Designing an antibody Fv against endoribonuclease L-PSP

This site on endoribonuclease L-PSP, from the Terrabacteria group, poses a problem of polar chemistry. Its helices and loops carry many acidic side chains, mixed with amides, basic residues and small hydrophobic patches. A binder that covers such a surface displaces water, so it has to offer the buried polar groups new partners while also fitting their shape.

Target sequence: MVAELKSVGPYSLYRWAGDLLFISGQLPINPHTGLLEEGFKDQCARSLSNIQTILEGEGLTLNDIVKLTVLVDDLEDFNEVNEVFEEVFDQPYPSRSTFEAARLPKDALIEIEAIAIKS

Starting design: VH: QVQLKESGPGILQPSQTLSLTCSFSGFSSSISNVGVSWIRQPSGKGLEWLAHIIFPDINTYNPSLKSRLKISKDTSNNQVFLKITSVDTADTATYYCVQKLFKYWGQGTSVTVSS VL: DIVLTQSPGSLAVSLGQRATISCRASESLESMGDNYLHWYQQKPGQPPKLLIYRASNRESGIPDRFSGSGSRTDFTLTINPVEADDVATYYCQQRYRYPYTFGAGTKLEIK

Predicted complex (target, then binder):
Amino acid sequence: MVAELKSVGPYSLYRWAGDLLFISGQLPINPHTGLLEEGFKDQCARSLSNIQTILEGEGLTLNDIVKLTVLVDDLEDFNEVNEVFEEVFDQPYPSRSTFEAARLPKDALIEIEAIAIKS
Amino acid sequence: QVQLKESGPGILQPSQTLSLTCSFSGFSSSISNVGVSWIRQPSGKGLEWLAHIIFPDINTYNPSLKSRLKISKDTSNNQVFLKITSVDTADTATYYCVQKLFKYWGQGTSVTVSS
Amino acid sequence: DIVLTQSPGSLAVSLGQRATISCRASESLESMGDNYLHWYQQKPGQPPKLLIYRASNRESGIPDRFSGSGSRTDFTLTINPVEADDVATYYCQQRYRYPYTFGAGTKLEIK
């Protein structure tokens, strides 16, 4: 059994609105250990993997993502976000906003939220 | 330039466990966040996707073979492994590992399950 | 699972002529106007080589005599003009969702 991603507060893990799936921001937490990944690129890839798990549970894939919002602790990591996304996404890439947050939950280096569409 | 190389036993007997290794070279850093798939191709036949791994807990298997497959990763040595239990002659194939959405393929390793 | 049906199973084409290979999917491969159907060339003793990604986009280094078209469930690879170097087996692949699947292949020969 795969460890489940869960909301830890008064919010839904995801919500449907018509054909759009709104996915809450995913911290780079390994759901098996409950711990953040250690490096920035591993955190970035883990946040995307957590989003992918949610999408697959709803019959969708990363190819169905319309928009990503990427919150980083430090914009100096902008190029590493791009490197990870180039490994994960084929073109065309999802639309994207990337910006620096003053602080992320659990002192994460990155948090990623997604909007996907059921076609 | 990244290169993938498969290795395996060449020949094994029915009921044994097939163990395959995909080794990465040309990497300047760990493959800890790198997704890898295994594909097989019986001689003169088509291609069959077997499994995918990103992190040790993020893996996906072909449902028709899931009970016999185990994929794993060793980031210390930049290697990915595939095990197939209880092999028979239908598992005779060339096995490939691939990266970057099937853009980078290894050369393949031939496996024969002989009676 | 998404089944990909290729036709023909084989074809023989004279040098300089057009070759057309069909791939039909059991369900739509389209999301947001993009079709997640890919074409590969495989020569004996070699791994498959990506030719066309997302139905119609030529991979870097692939001659423009290779082209892909189609959408949703019906896709075509066109080789025009066929050259001697094109003797190979051609596969379509879907990467819309797991398990990723391939067509059975089309063997191209020069007659």

Every structure and outcome here is computed, a model's estimate rather than a measurement. Binder residues are marked HC for the heavy chain or LC for the light chain, numbered sequentially along each, and residues without a prefix belong to the target. Each step is made on the running best and compared with it, beginning with the starting design.

1. The first swap is LC R54K, in CDR-L2, where the arginine hydrogen-bonds to the backbone of Q91 and lies against Q91 and P92. Is this a swap one would regret ordering? Probably, since predicted binding gets much worse. The model cannot place the variant with confidence. Lysine keeps the positive charge, which suggests that arginine's reach or its flat guanidinium group matters on this loop.

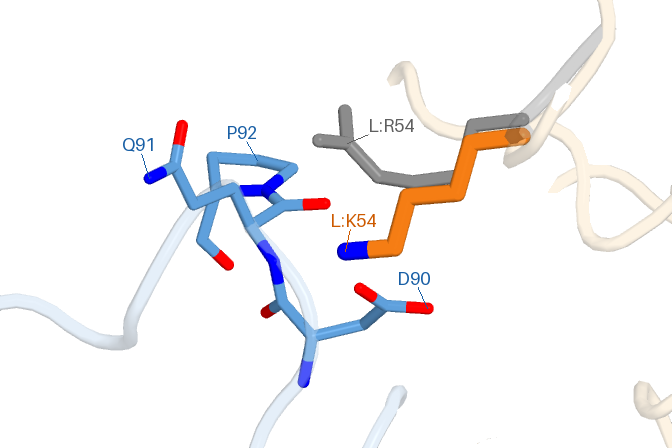
LC R54K is overlaid on the earlier pose near D90, Q91 and P92, with the old side chain in gray, the new one in orange and target residues in blue. These views use one predicted model apiece and draw its polar contacts as dashes; the discussion ignores those that don't recur across predictions.

2. LC R54Y replaces the same arginine, with its contacts to Q91 and P92, by an aromatic residue. Is this variant predicted to bind more strongly than the running best? No, far more weakly. No reliable pose emerges. A ring could in principle stack on proline, but tyrosine, like lysine, seems unable to reproduce arginine's combination of packing and hydrogen bonding.

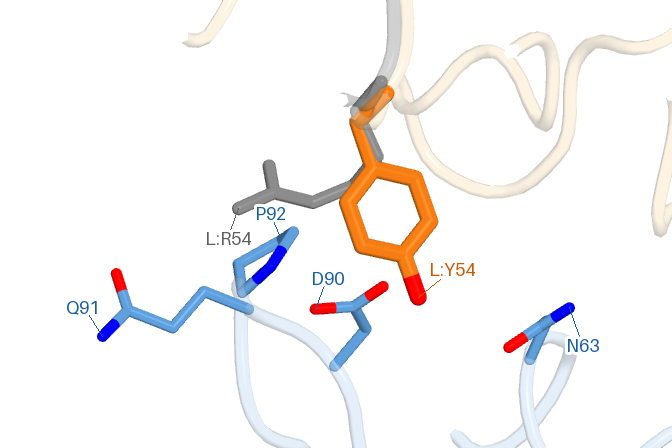
LC R54Y is overlaid on the earlier pose beside N63, D90, Q91 and P92.

3. This step pairs HC D57Q with HC I58L in CDR-H2. The aspartate forms a salt bridge with R46, while the isoleucine only grazes R46, S49 and T53. Is the variant expected to be a poorer binder than the running best? Yes, much poorer. Its position on the target is uncertain. Removing the charge that pairs with R46 is a plausible cause, though the change in branching next door could also contribute.

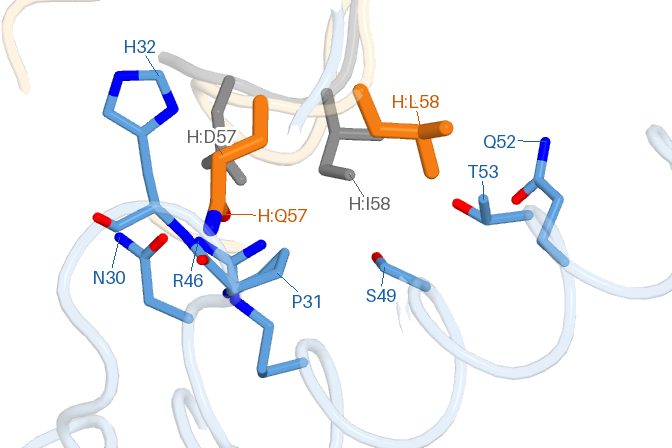
HC D57Q and HC I58L are overlaid on the earlier pose, with N30, R46, S49 and T53 among the target residues drawn.

4. HC Q99S in CDR-H3 comes with LC S31L in CDR-L1. The glutamine brushes E87, and the serine donates a hydrogen bond to D64. Does the variant lose predicted affinity? Yes, a great deal. The model finds no convincing way to dock it. Leucine cannot hydrogen-bond through its side chain and may leave D64 poorly solvated, but the effects of the two swaps cannot be separated.

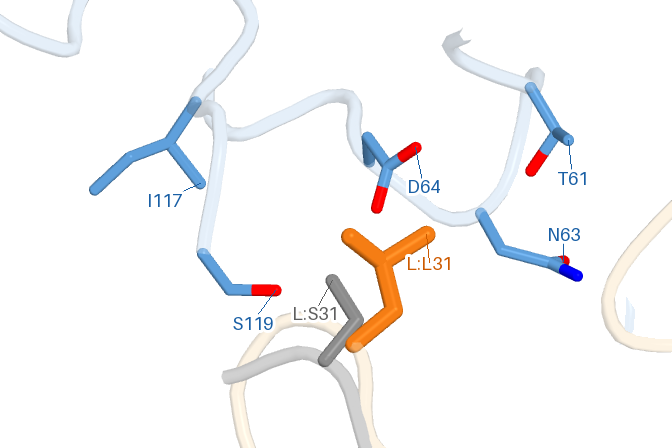
LC S31L is overlaid on the earlier pose near T61, N63, D64, I117 and S119.

5. Next come HC N33L in CDR-H1 and HC F55W in CDR-H2. The asparagine hydrogen-bonds to D42, and the phenylalanine rests on E37, D42, A45 and R46. Would this variant be a stronger or a weaker candidate for binding? Stronger, the model suggests, so both swaps join the running best. HC W55 packs against K41, D42 and A45 and hydrogen-bonds to D42, while HC L33 has no consistent target contact. HC S32 loses its own bond to D42, HC V34 gains contact with E87, and HC D57 gains a hydrogen bond to N30 while coming close to the like charge of E37. Tryptophan's broad ring and NH donor may suit a patch that needs both cover and a polar partner, although neither swap is tested alone.

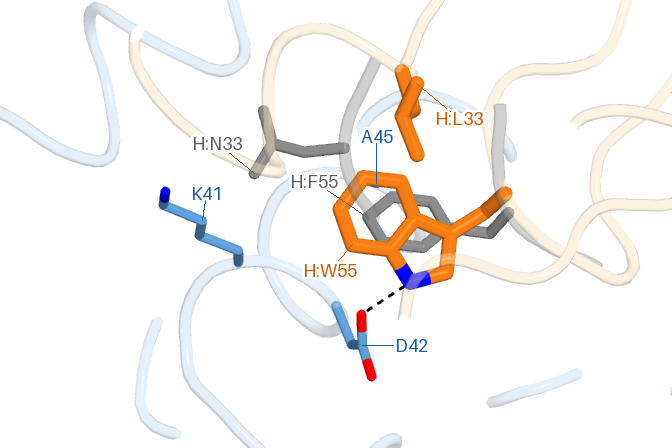
HC F55W and HC N33L are shown with K41, D42 and A45, with the old binder overlaid on the new pose.

6. LC M32L changes a CDR-L1 methionine that nestles against D64, V66 and I117. What does it do to predicted binding strength? Binding strength decreases, and the running best stays as it is. Leucine still touches V66 and I117 but no longer D64. Elsewhere, contacts disappear between HC V34 and E87, HC W55 and A45, and LC R97 and T61. The flexible, unbranched methionine probably follows this surface better, and a branched replacement may shift how the whole Fv sits.

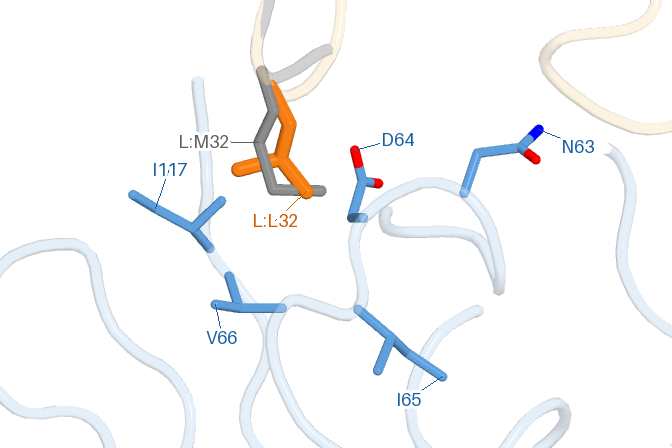
LC M32L is shown beside N63, D64, I65, V66 and I117.

7. HC D57Y is combined with LC Y96K in CDR-L3. The aspartate pairs with R46, hydrogen-bonds to N30 and sits near E37. The tyrosine bonds through its backbone to T61 and N63, hydrogen-bonds to D64, and packs against all three. Would one regret ordering this pair? Probably, as modelled binding falls steeply. There is no trustworthy pose to inspect. Lysine might seem a good partner for D64, but the pair gives up both a salt bridge and a well-seated ring, and either loss could matter.

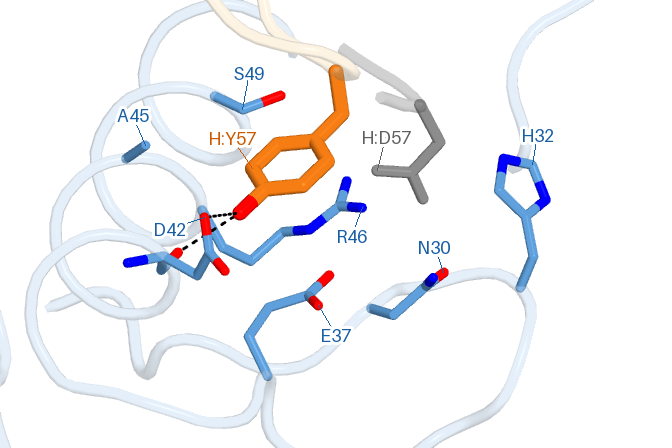
HC D57Y is shown among target residues including N30, E37, D42 and R46.

8. This step makes HC I31E in CDR-H1 and LC R97T in CDR-L3. The isoleucine makes only glancing contact with K41, and the arginine lies against T61. Is the variant a stronger predicted binder than the running best? No, it is far weaker. The model does not settle on a pose. Glutamate could pair with K41, but both swaps make the binder more negative against an already acidic site. That, or the lost packing on T61, may explain the result.

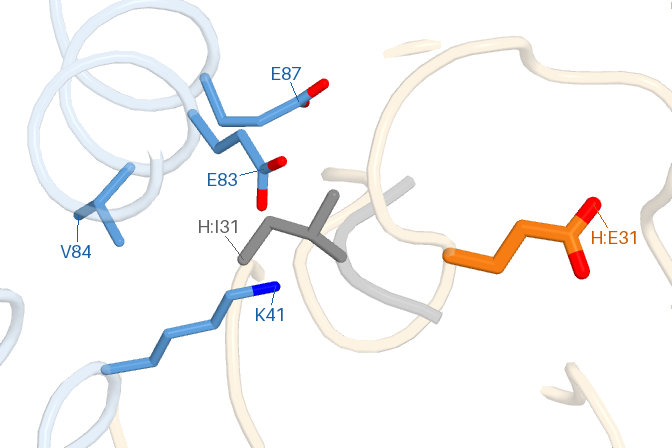
HC I31E is overlaid on the earlier pose near K41, E83, V84 and E87.

9. LC Y36S shortens a CDR-L1 tyrosine that leans on N63. Does the model make this a poorer binder than the running best? Yes, by a wide margin. The variant cannot be placed reliably. Serine keeps a hydroxyl but has none of the ring's bulk, so it probably leaves a gap beside N63 and may give the neighboring binder loops less support.

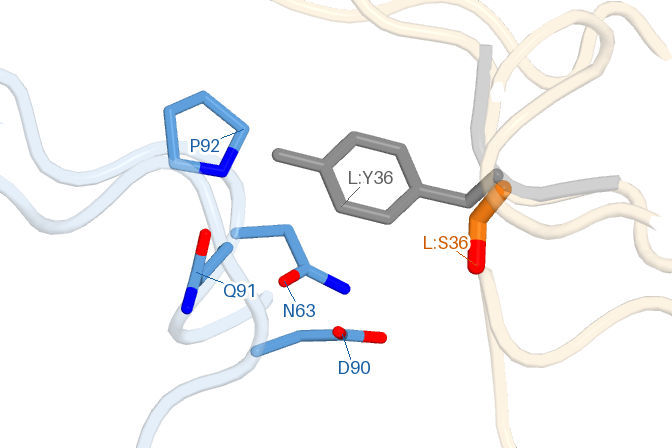
LC Y36S is overlaid on the earlier pose beside N63, D90, Q91 and P92.

10. LC R54L and LC Y96S are made together. The arginine holds the loop at Q91 and P92, and the tyrosine covers T61, N63 and D64. Is the variant expected to lose affinity? Yes, heavily. No dependable complex results. Leucine has no side-chain donor for the Q91 backbone, and serine is too small to supply the tyrosine's packing. The outcome agrees with steps 1 and 2, so it says little about LC Y96S by itself.

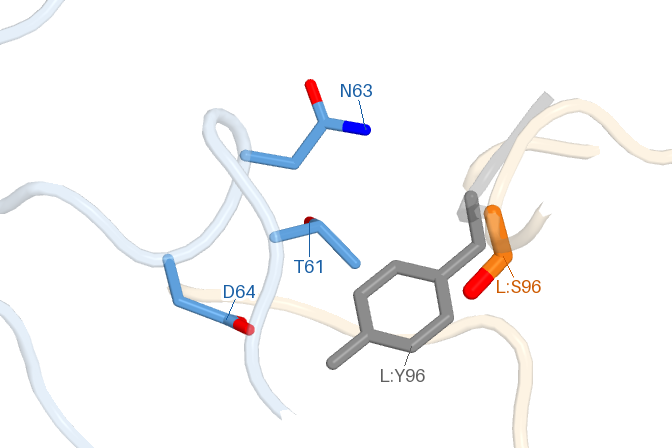
LC Y96S is overlaid on the earlier pose near T61, N63 and D64.

11. HC G35A adds a methyl group to a CDR-H1 glycine that only just reaches E87. Would this be a stronger or a weaker candidate for binding? Stronger, according to the prediction, and the swap is carried forward. The alanine's backbone hydrogen-bonds to E87, and HC L33 gains packing on K41. In exchange, HC V34 loses contact with E87 and HC K100 loses a salt bridge to it. Because the new bond comes from the main chain, alanine probably helps by steadying the loop in a suitable shape while taking up little room.

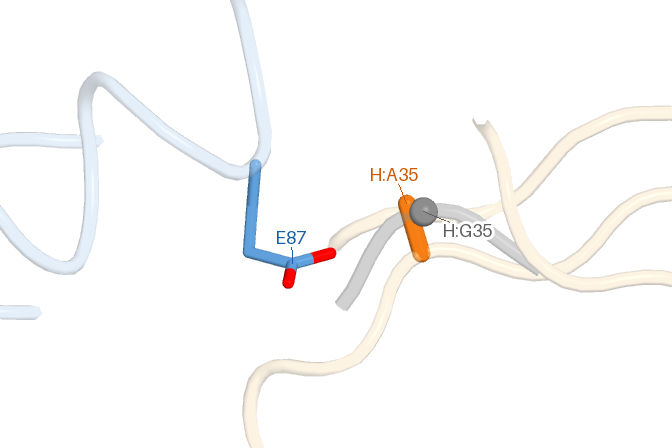
HC G35A is shown next to E87.

12. HC L33N restores the original asparagine, and LC M32F accompanies it. In the running best, the leucine packs on K41 and V84, and the methionine on D64, V66 and I117. How does the pair affect computed binding strength? It decreases sharply. The pose becomes uncertain. A rigid ring may fit the methionine's space badly, in keeping with step 6, but the loss of leucine's hydrophobic contacts could also be responsible.

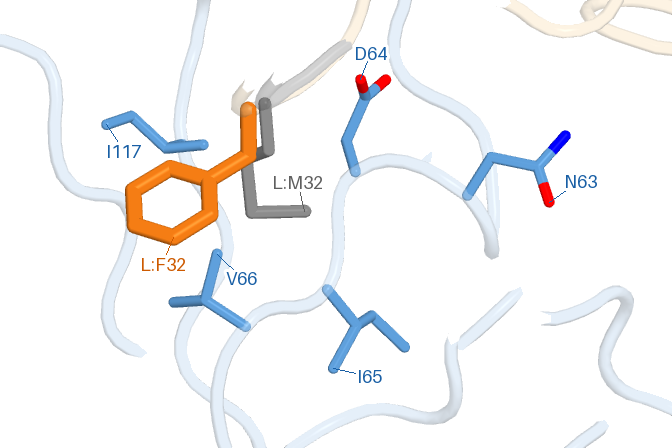
LC M32F is shown with N63, D64, I65, V66 and I117.

13. LC R54K is now tried with LC R97W. LC R54 still engages Q91 and P92, while LC R97 packs on T61 and hydrogen-bonds to the backbone of G59. Is this an order one would regret? Probably, because predicted binding is much worse. The Fv adopts a different pose, in which LC W97 lies against N63, D90 and Q91 and LC K54 has no lasting target contact. Removing both arginines may release the original arrangement, and the new tryptophan contacts do not appear to compensate. The lysine swap already fared badly alone, so tryptophan's share is unclear.

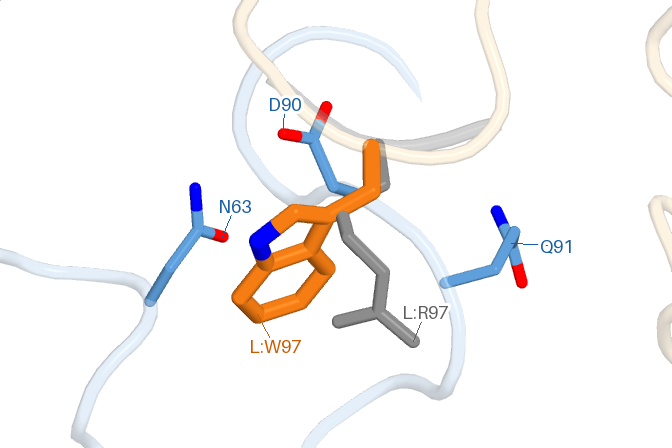
LC R97W is shown with N63, D90 and Q91, with the old binder overlaid on the new pose.

14. HC A35Y puts a large aromatic residue where the alanine's backbone bonds to E87. Is the variant predicted to be stronger than the running best? No, it is much weaker. The model offers no firm placement. With alanine favored over both glycine and tyrosine, this position seems to have room for a methyl group but not for a ring.

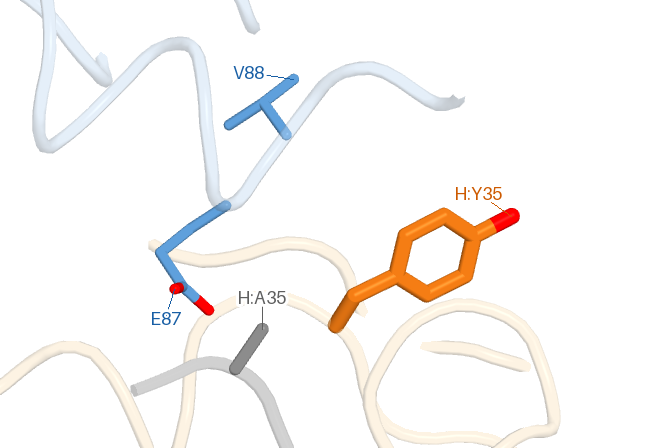
HC A35Y is shown beside E87 and V88.

15. HC D57T is paired with LC M32Y. The aspartate has its salt bridge to R46 and hydrogen bond to N30, with E37 nearby, and the methionine covers D64, V66 and I117. Is this a poorer binder in the model? Yes, considerably poorer. Its docking is unresolved. Threonine removes any repulsion from E37 but also the attraction to R46, while tyrosine may crowd the methionine's patch. Either could account for the drop.

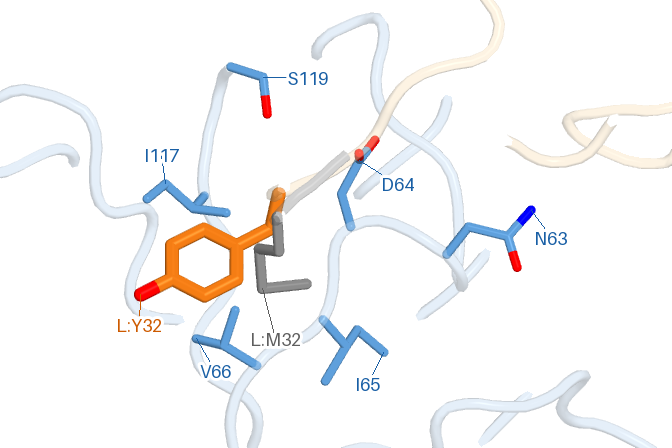
LC M32Y is shown among N63, D64, I65, V66, I117 and S119.

16. LC S31Q lengthens a serine that hydrogen-bonds to D64 and to the backbone of N63. Does this variant lose predicted affinity? Yes, a large amount. No well-defined pose is found. Glutamine can also form hydrogen bonds, so polarity alone seems insufficient. A tight space that suits a short hydroxyl would fit both this result and the leucine variant in step 4.

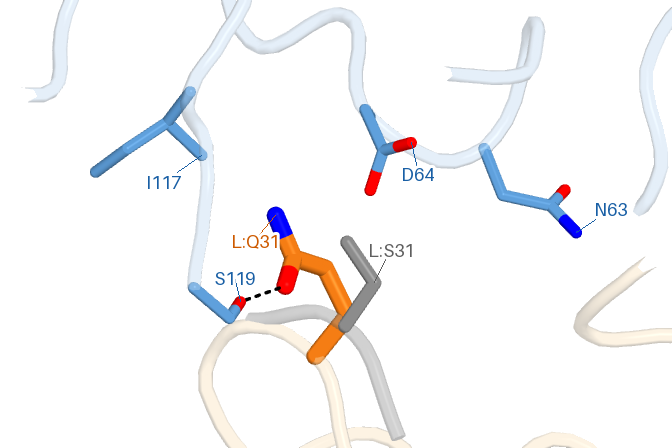
LC S31Q is shown near N63, D64, I117 and S119.

The best design overall comes from step 11 and carries HC N33L, HC G35A and HC F55W, with the light chain unchanged. It is predicted to bind far better than the starting design, though confidence in its interface is only moderate.

Final design: VH: QVQLKESGPGILQPSQTLSLTCSFSGFSSSISLVAVSWIRQPSGKGLEWLAHIIWPDINTYNPSLKSRLKISKDTSNNQVFLKITSVDTADTATYYCVQKLFKYWGQGTSVTVSS VL: DIVLTQSPGSLAVSLGQRATISCRASESLESMGDNYLHWYQQKPGQPPKLLIYRASNRESGIPDRFSGSGSRTDFTLTINPVEADDVATYYCQQRYRYPYTFGAGTKLEIK

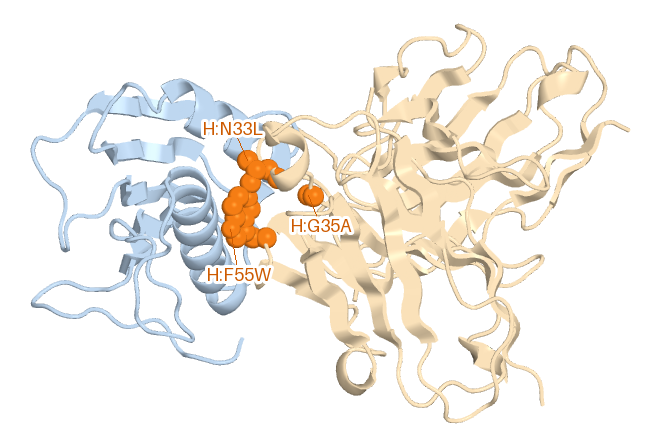
The final complex is shown with the target in pale blue, the binder in pale orange and the side chains that differ from the start as orange spheres.

On the light chain, the predictions favor keeping a close fit to the target stretches from G59 to V66 and from D90 to P92. Single swaps support arginine at LC 54 for Q91 and P92, a small serine at LC 31 for N63 and D64, a flexible methionine at LC 32 for V66 and I117, and a tyrosine ring at LC 36 against N63. LC Y96 and LC R97 also look worth keeping, although they are changed only in pairs. LC R95 forms a salt bridge with D90 but is untested.

On the heavy chain, the predictions favor a small alanine at HC 35, with its backbone bonded to E87. They also favor leucine at HC 33 together with tryptophan at HC 55, covering K41, D42, A45 and V84. An acidic residue at HC 57 opposite R46 appears useful, again on evidence from paired swaps. The changes to avoid, as modelled, are bulk at HC 35 or LC 31, branched or aromatic replacements at LC 32, loss of the ring at LC 36, and substitutes for LC R54, even one that keeps its charge.